Client: What is the target, and where is its binding site?

Consultant: It is the 60S ribosomal protein L27 from Microsporidia. The site spans a few strands, neighbouring loops and the C-terminal tail. All structures and outcomes here are model predictions, not experimental results.

Client: The target sequence is: MLFEENTIVVVLKGRFAGKKGIVVSVSEDKNRYTVIGIEKMPKPVKEDMNEKLKQKFLKMKTFIKTYNGGHILATRFKSDIKLSGIDFAKLTSAEERKKVSELVKNTFDNAIKQKKSPWLFSKLKI

The starting nanobody, numbered sequentially along its chain, is: EVQLVESGGGLVQAGGSLRLSCVASGITVSGRVLAWYRQPPGNERDWVATIYQTRLLYADSVKGRFTVSRDNAKNTLYLQMNSLEPEDTATYYCWDILNDIWGQGTLVTVSS

Backbone model:
């Protein structure tokens, strides 16, 4: 199945099976799809938590991984989240991947505040 | 009400085989994205296999030894486990990925 950039997908295989993400890069042969997604949403904080624990609970975990098209399932949803200036197809070093991961995390945090692409950040329920 | 119920777990010697069953009610297994996960003692749940339409996807650690299938007439998902190793010891769960419905699990213990 062919997917275009900005398609919101569900991962079918691997560590991140069942997680949602966005296609951000498609290979020229249309066989490989780079997905950024959410591994773990922020947890609610309580008033009696110390500041260190509050920061841990508020921290979203994201992932960046490339999948064959048969390992992801396209949804009808498209992302309105912009990630300009990043070449996801050429992330080869651990340092570059770490920097891009922080940018993705910050972008998702802002998207939640702006209420963009709300289905991406909700629990899977159909 | 939608429910998934696993069965078929037990104690088995290394090199042996077991078949796990996951019986669905309130949904049909046909056409759904269904998966098997396992939780080894003291560890996080690990993905084992996914079935969707004709797609059969397996974790590298079980590929060639485990087979996922379904029987639409019995509304049941199966996991055939062959050549079992002690590392396969875990509680096995079936999961309806898109509806986020889990079974209660069935324990498989593989002794050396």

How do they meet?

Consultant: The binder's framework Trp47 lies against target Lys13, Gly14 and Ala17. Its Tyr37, Thr50 and Arg55 hydrogen-bond to target backbone, while its Tyr52, Leu57 and Leu98 cover a largely hydrophobic patch including target Val10, Leu12 and Leu73. Each trial modifies the parent, the best design so far.

Client: How does predicted affinity change with Tyr58Phe in CDR2, plus Leu98Val and Asn99Phe in CDR3?

Consultant: It falls sharply, and no reliable pose emerges. Leu98 rests on target Val10, Leu73 and Ile126, which a shorter valine may struggle to reach, but the three substitutions cannot be separated.

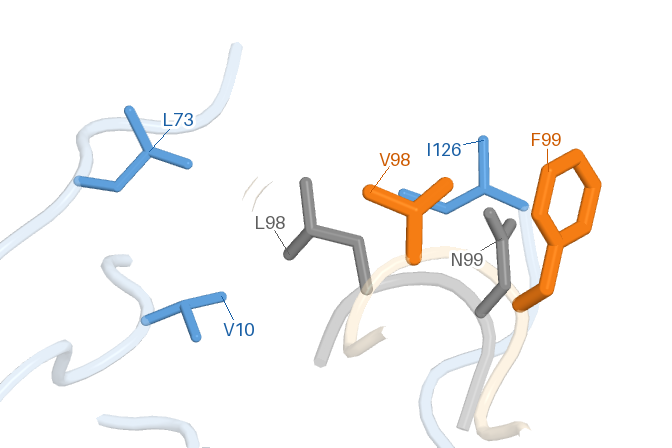
Leu98Val and Asn99Phe overlaid on the parent's pose near target Val10, Leu73 and Ile126, with old side chains gray, new ones orange and target residues blue. Throughout, dashed lines are the polar contacts of just the one model drawn; only those that persist from model to model count as bonds in the text.

Client: Is Val33Thr in CDR1, with Tyr58Phe, expected to enhance or reduce affinity?

Consultant: It is expected to reduce it greatly, leaving the pose uncertain. Val33 only grazes target Leu12 and Leu73, and Tyr58 grazes target Lys13, so these contacts explain little.

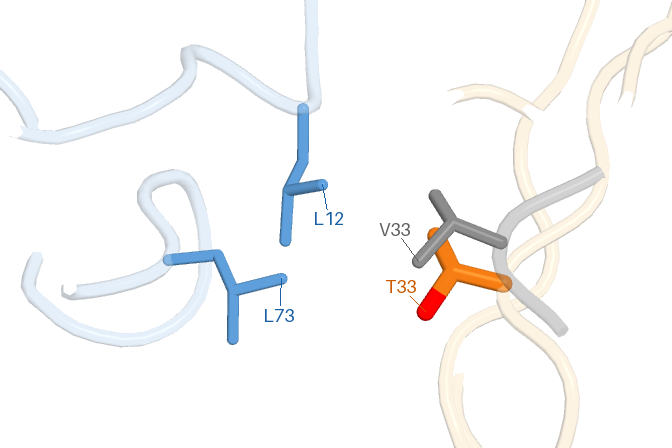
Val33Thr beside target Leu12 and Leu73.

Client: Which way do Tyr52Arg and Leu57Val, both in CDR2, push predicted binding?

Consultant: Far downward, with no dependable pose. Tyr52 lies on target Leu73, and Leu57 on target Leu12 and His71. Adding charge or shortening a side chain could each spoil that hydrophobic cover.

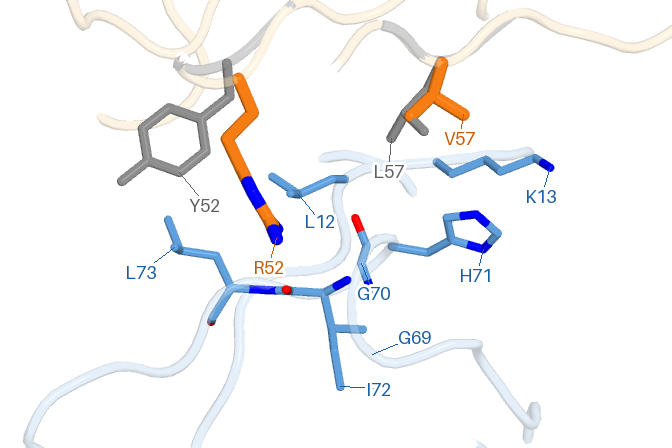
Tyr52Arg and Leu57Val overlaid on the parent's pose near target Leu12, His71 and Leu73.

Client: Is Leu57Glu alone a stronger binder, a weaker one, or no change?

Consultant: A much weaker predicted binder, without a settled pose. A carboxylate is probably costly where leucine shields target Leu12 from water.

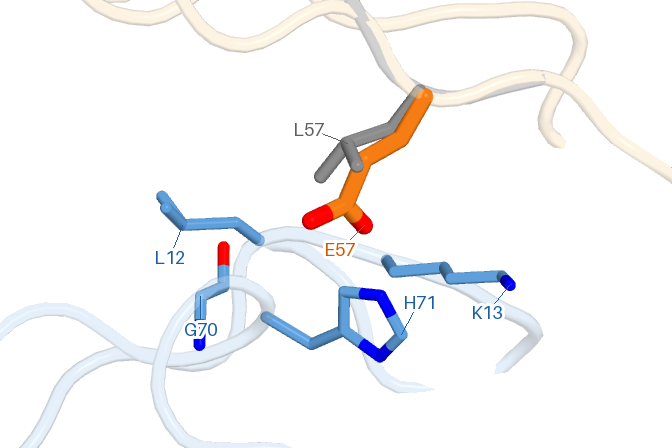
Leu57Glu overlaid on the parent's pose near target Leu12, Lys13 and His71.

Client: In brief, what is the effect of Val33Leu, Tyr58Val and, in CDR3, Ile97Leu?

Consultant: Strongly negative for predicted binding, and the pose is unresolved. All three original residues touch the target only lightly, Ile97 at Val10, Gly18 and Leu124, so no culprit stands out.

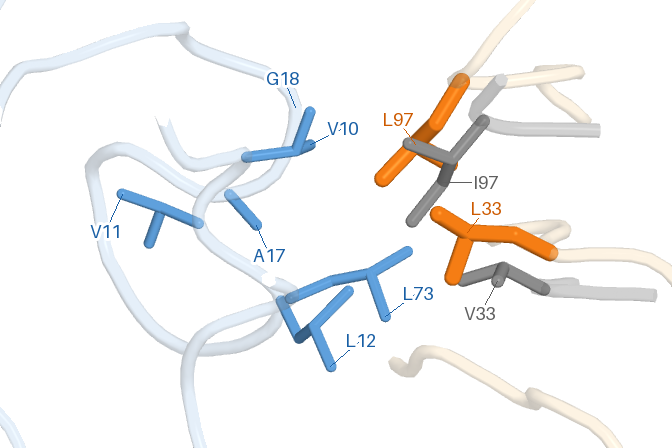
Val33Leu and Ile97Leu near target Val10, Leu12, Gly18 and Leu73.

Client: Describe the change in predicted affinity from Leu57Val, Ile97Asn and Leu98Met.

Consultant: It drops steeply, with no trustworthy pose. Both leucines make hydrophobic contacts, and asparagine brings a polar amide toward target Val10. Any of these changes could be responsible.

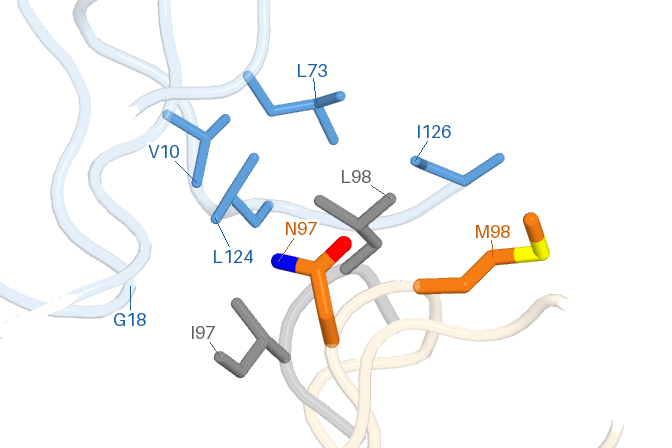
Ile97Asn and Leu98Met overlaid on the parent's pose near target Val10, Leu73 and Ile126.

Client: Are Tyr52His, Ile97Phe and Asn99Gln together expected to be enhancing or reducing?

Consultant: They are expected to be enhancing, and this becomes the parent. Phe97 settles onto target Val10, Leu12 and Gly18, where isoleucine made only glancing contact. His52 merely brushes target Leu73, Gln99 brushes target Ile126, and Leu98 loses its packing on target Val10. The aromatic ring plausibly fills the patch better, though its contribution is not isolated.

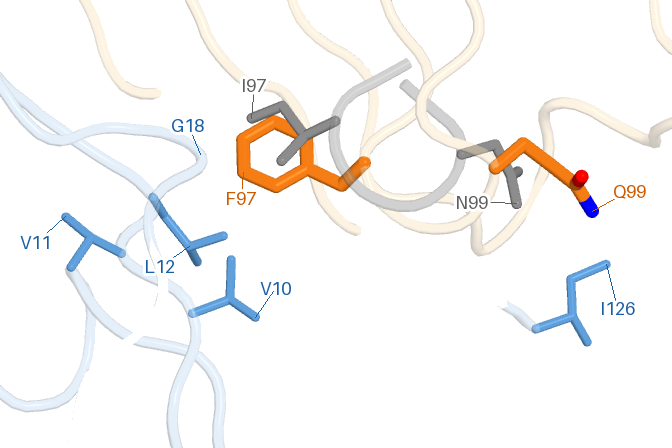
Ile97Phe and Asn99Gln with target Val10, Leu12, Gly18 and Ile126.

Client: In which direction does His52Trp move predicted binding?

Consultant: Steeply downward, and the pose becomes unreliable. Histidine just reaches target Leu73 and tyrosine also fits here, so tryptophan's double ring may be too bulky.

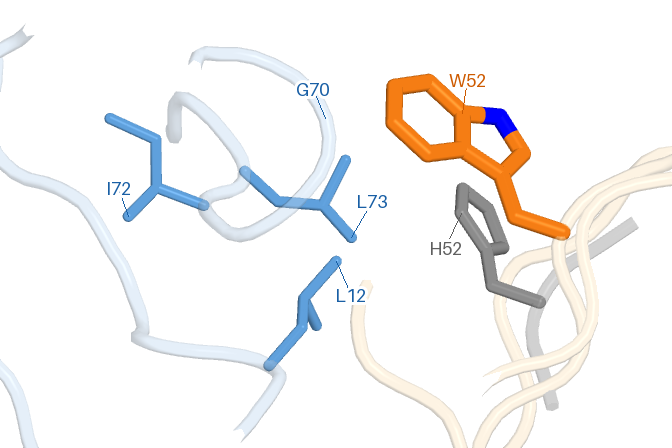
His52Trp near target Leu12, Gly70 and Leu73.

Client: How would you sort Val33Ala with Arg55Thr in CDR2: stronger, weaker or unchanged?

Consultant: A stronger predicted binder, and the new parent. Thr55 gives up arginine's hydrogen bonds to the backbone of target Gly70 and Ile72, while Ala33 still skims target Leu12 and Leu73. Elsewhere, His52 now packs against target Leu12, and Leu98 against target Leu73. The smaller side chains may let the binder seat more snugly.

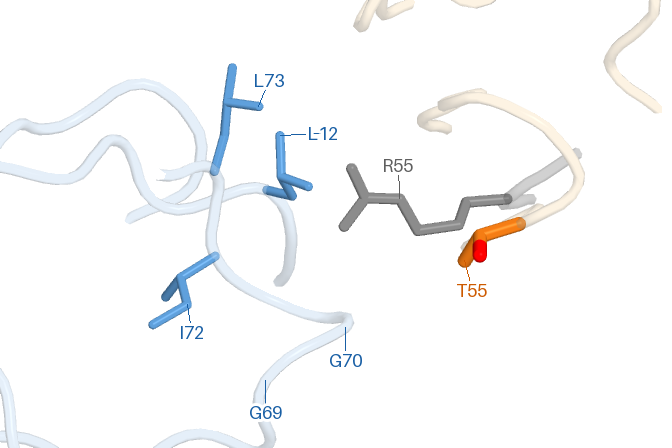
Arg55Thr near target Gly70, Ile72 and Leu73.

Client: What does Ala33Asn do to predicted binding?

Consultant: The effect is negative. The binder adopts a different pose, with Asn33 faintly touching target Glu96 instead of Leu12 and Leu73. A larger, polar group probably suits that hydrophobic spot poorly.

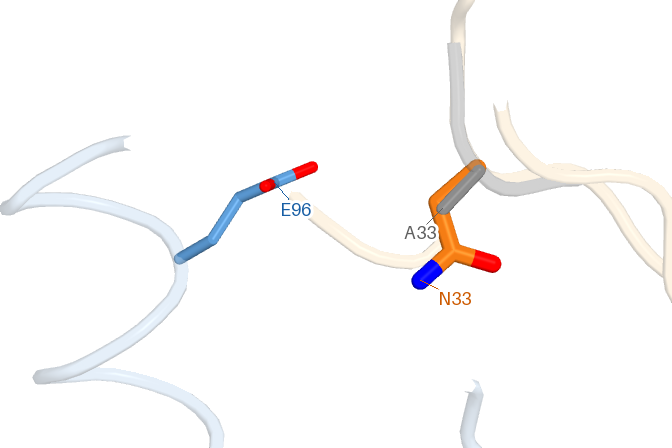
Ala33Asn near target Glu96, with the parent overlaid on the new pose.

Client: What happens to predicted affinity with Leu57Pro, Phe97Leu and, in CDR3, Asp100Glu?

Consultant: It falls a long way, with no credible pose. Leu57 covers target Leu12, Lys13 and His71, Phe97 covers the patch around target Val10, and Asp100 meets target Lys123. Proline could distort CDR2 and leucine offers less surface than phenylalanine, but blame cannot be assigned.

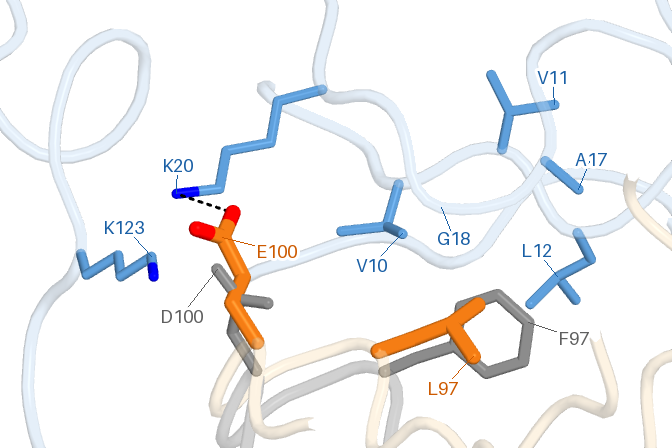
Phe97Leu and Asp100Glu near target Val10, Leu12, Lys20 and Lys123.

Client: Should Thr50Ser, in CDR2, enhance or reduce affinity?

Consultant: It is expected to do neither, so the parent stays. Serine keeps the hydrogen bond to the backbone of target Leu12 but loses threonine's packing there. The hydroxyl seems to matter more than the methyl.

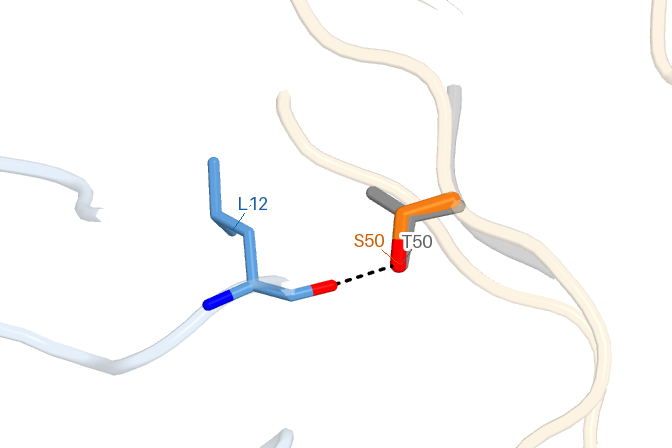
Thr50Ser beside target Leu12.

Client: Where do Ala33Val and Phe97Tyr push predicted binding?

Consultant: Far downward, with the pose in doubt. Tyrosine adds a hydroxyl to the ring lying on target Val10 and Leu12, and valine adds bulk near target Leu73. This pair alone cannot show which matters.

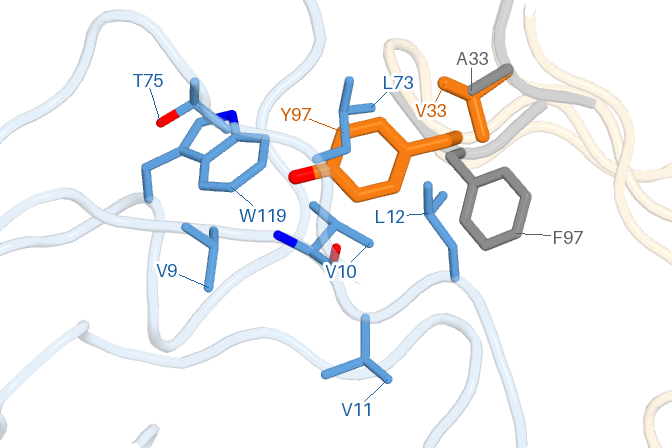
Ala33Val and Phe97Tyr overlaid on the parent's pose near target Val10, Leu12 and Leu73.

Client: Do Leu57Tyr and Phe97Lys make a stronger, weaker or unchanged binder?

Consultant: A far weaker one by prediction, with no firm pose. Both original residues press on target Leu12. Lysine brings charge to that nonpolar surface, and tyrosine may crowd it.

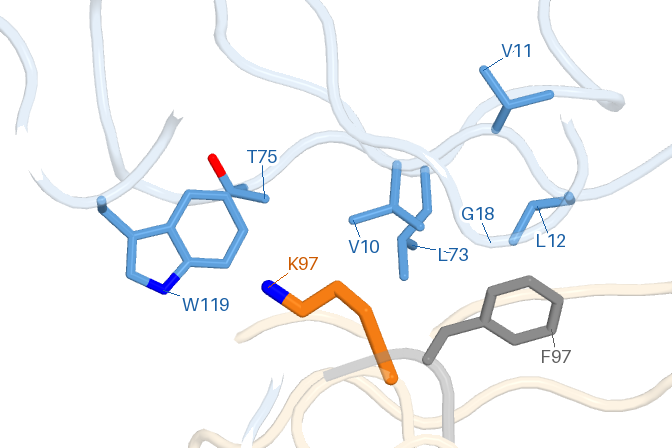
Phe97Lys near target Val10, Leu12 and Gly18.

Client: Briefly, what is the effect of Ala33Val by itself?

Consultant: Strongly negative in the predictions, again without a reliable pose, so Phe97Tyr need not explain the earlier drop. Valine is tolerated in the designs with Arg55, which suggests that the fit with Thr55 leaves less room near target Leu12 and Leu73. Alanine's light contacts do not reveal this.

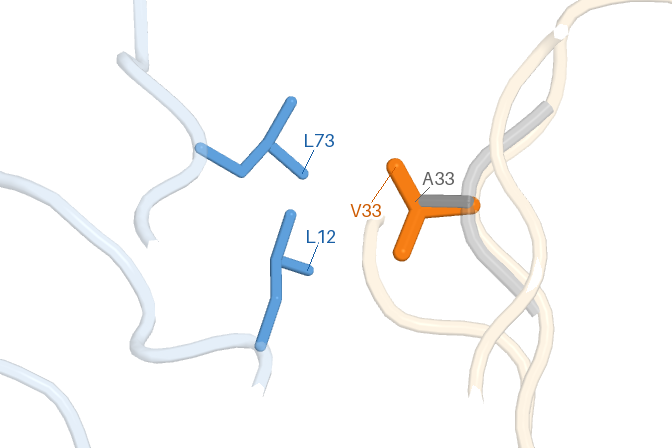
Ala33Val overlaid on the parent's pose beside target Leu12 and Leu73.

Client: Describe how predicted affinity responds to Asp100Glu alone.

Consultant: It rises, and this becomes the parent. Aspartate simply rests against target Lys123. Glutamate, one carbon longer, adds a salt bridge to target Lys20 and a hydrogen bond to the backbone of target Leu124, while its own backbone bonds to Lys123. Leu98 gains backbone-to-backbone hydrogen bonds with target Lys125 and Ile126, and Gln99 packs against Lys125, though Trp95 loses its packing on target Gly18. The extra reach appears to secure CDR3 along the tail. The earlier drop involving this substitution therefore probably comes from Leu57Pro, Phe97Leu or both.

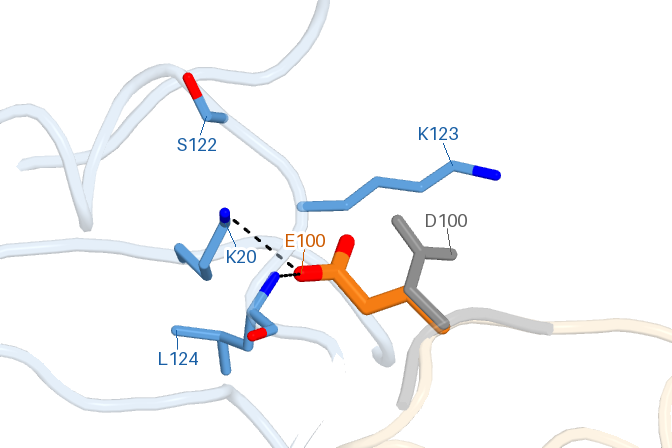
Asp100Glu with target Lys20, Lys123 and Leu124.

Client: Are His52Tyr and Gln99Glu expected to enhance or reduce affinity?

Consultant: They are expected to reduce it. Tyr52 adds contact with target Leu73, but Glu99 gives up glutamine's packing on target Lys125 and Ile126 and only grazes Lys123. Leu98 loses its backbone bonds to the tail, and the binder's framework Lys63 comes near the like-charged target Lys13. Loosening the tail may outweigh the added packing, though neither substitution is isolated.

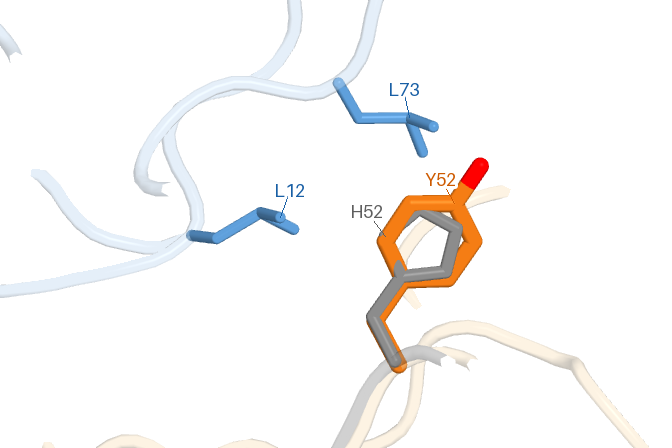
His52Tyr beside target Leu12 and Leu73.

Client: Which way do Thr50Met and Glu100Tyr send predicted binding?

Consultant: Sharply downward, with no convincing pose. Methionine lacks the hydroxyl that bonds to target Leu12, and tyrosine cannot form the salt bridge to target Lys20. Either loss could matter.

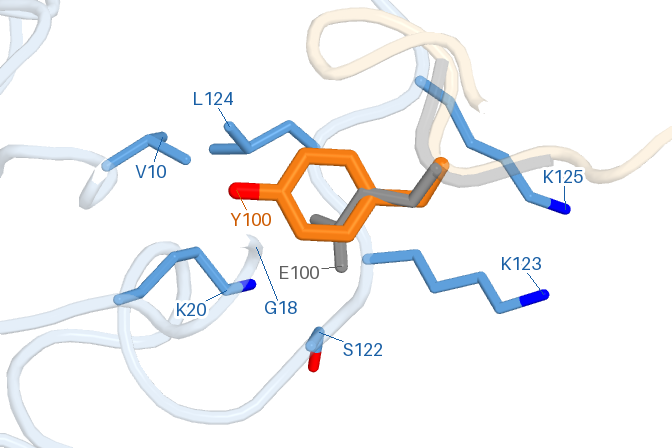
Glu100Tyr overlaid on the parent's pose near target Lys20, Lys123 and Leu124.

Client: Which design is best overall?

Consultant: The one carrying Val33Ala, Tyr52His, Arg55Thr, Ile97Phe, Asn99Gln and Asp100Glu. It is predicted to bind far better than the start, with a confidently modelled interface.

Its sequence is: EVQLVESGGGLVQAGGSLRLSCVASGITVSGRALAWYRQPPGNERDWVATIHQTTLLYADSVKGRFTVSRDNAKNTLYLQMNSLEPEDTATYYCWDFLQEIWGQGTLVTVSS

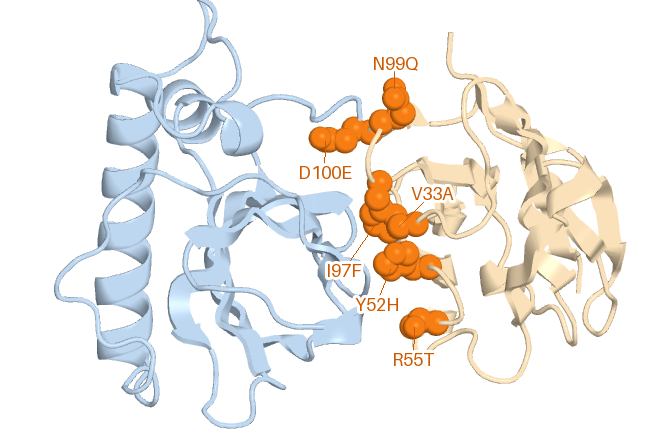
The whole final complex, with the target pale blue, the binder pale orange and side chains that differ from the start as orange spheres.

Client: So what does this target want from a binder?

Consultant: The predictions favor hydrophobic cover over target Val10, Leu12 and Leu73, supplied by binder Leu57, Phe97 and Leu98, with a modest ring such as histidine at 52. They favor a small hydroxyl side chain at 50 for the backbone of target Leu12, and alanine at 33 when threonine occupies 55.

Along the target's tail, they favor neutral Gln99, backbone pairing through Leu98, and a glutamate at 100 long enough to reach target Lys20. The binder's framework contributes too: Tyr37 and Trp47 hold the region around target Ala17, and Glu44 forms a salt bridge with target Lys40.

They argue against charge at 57, tryptophan at 52, and enlarging Ala33 in this design. With less certainty, because those substitutions come in combinations, they also disfavor polar or charged residues at 97, replacing Leu98, and acid at 99.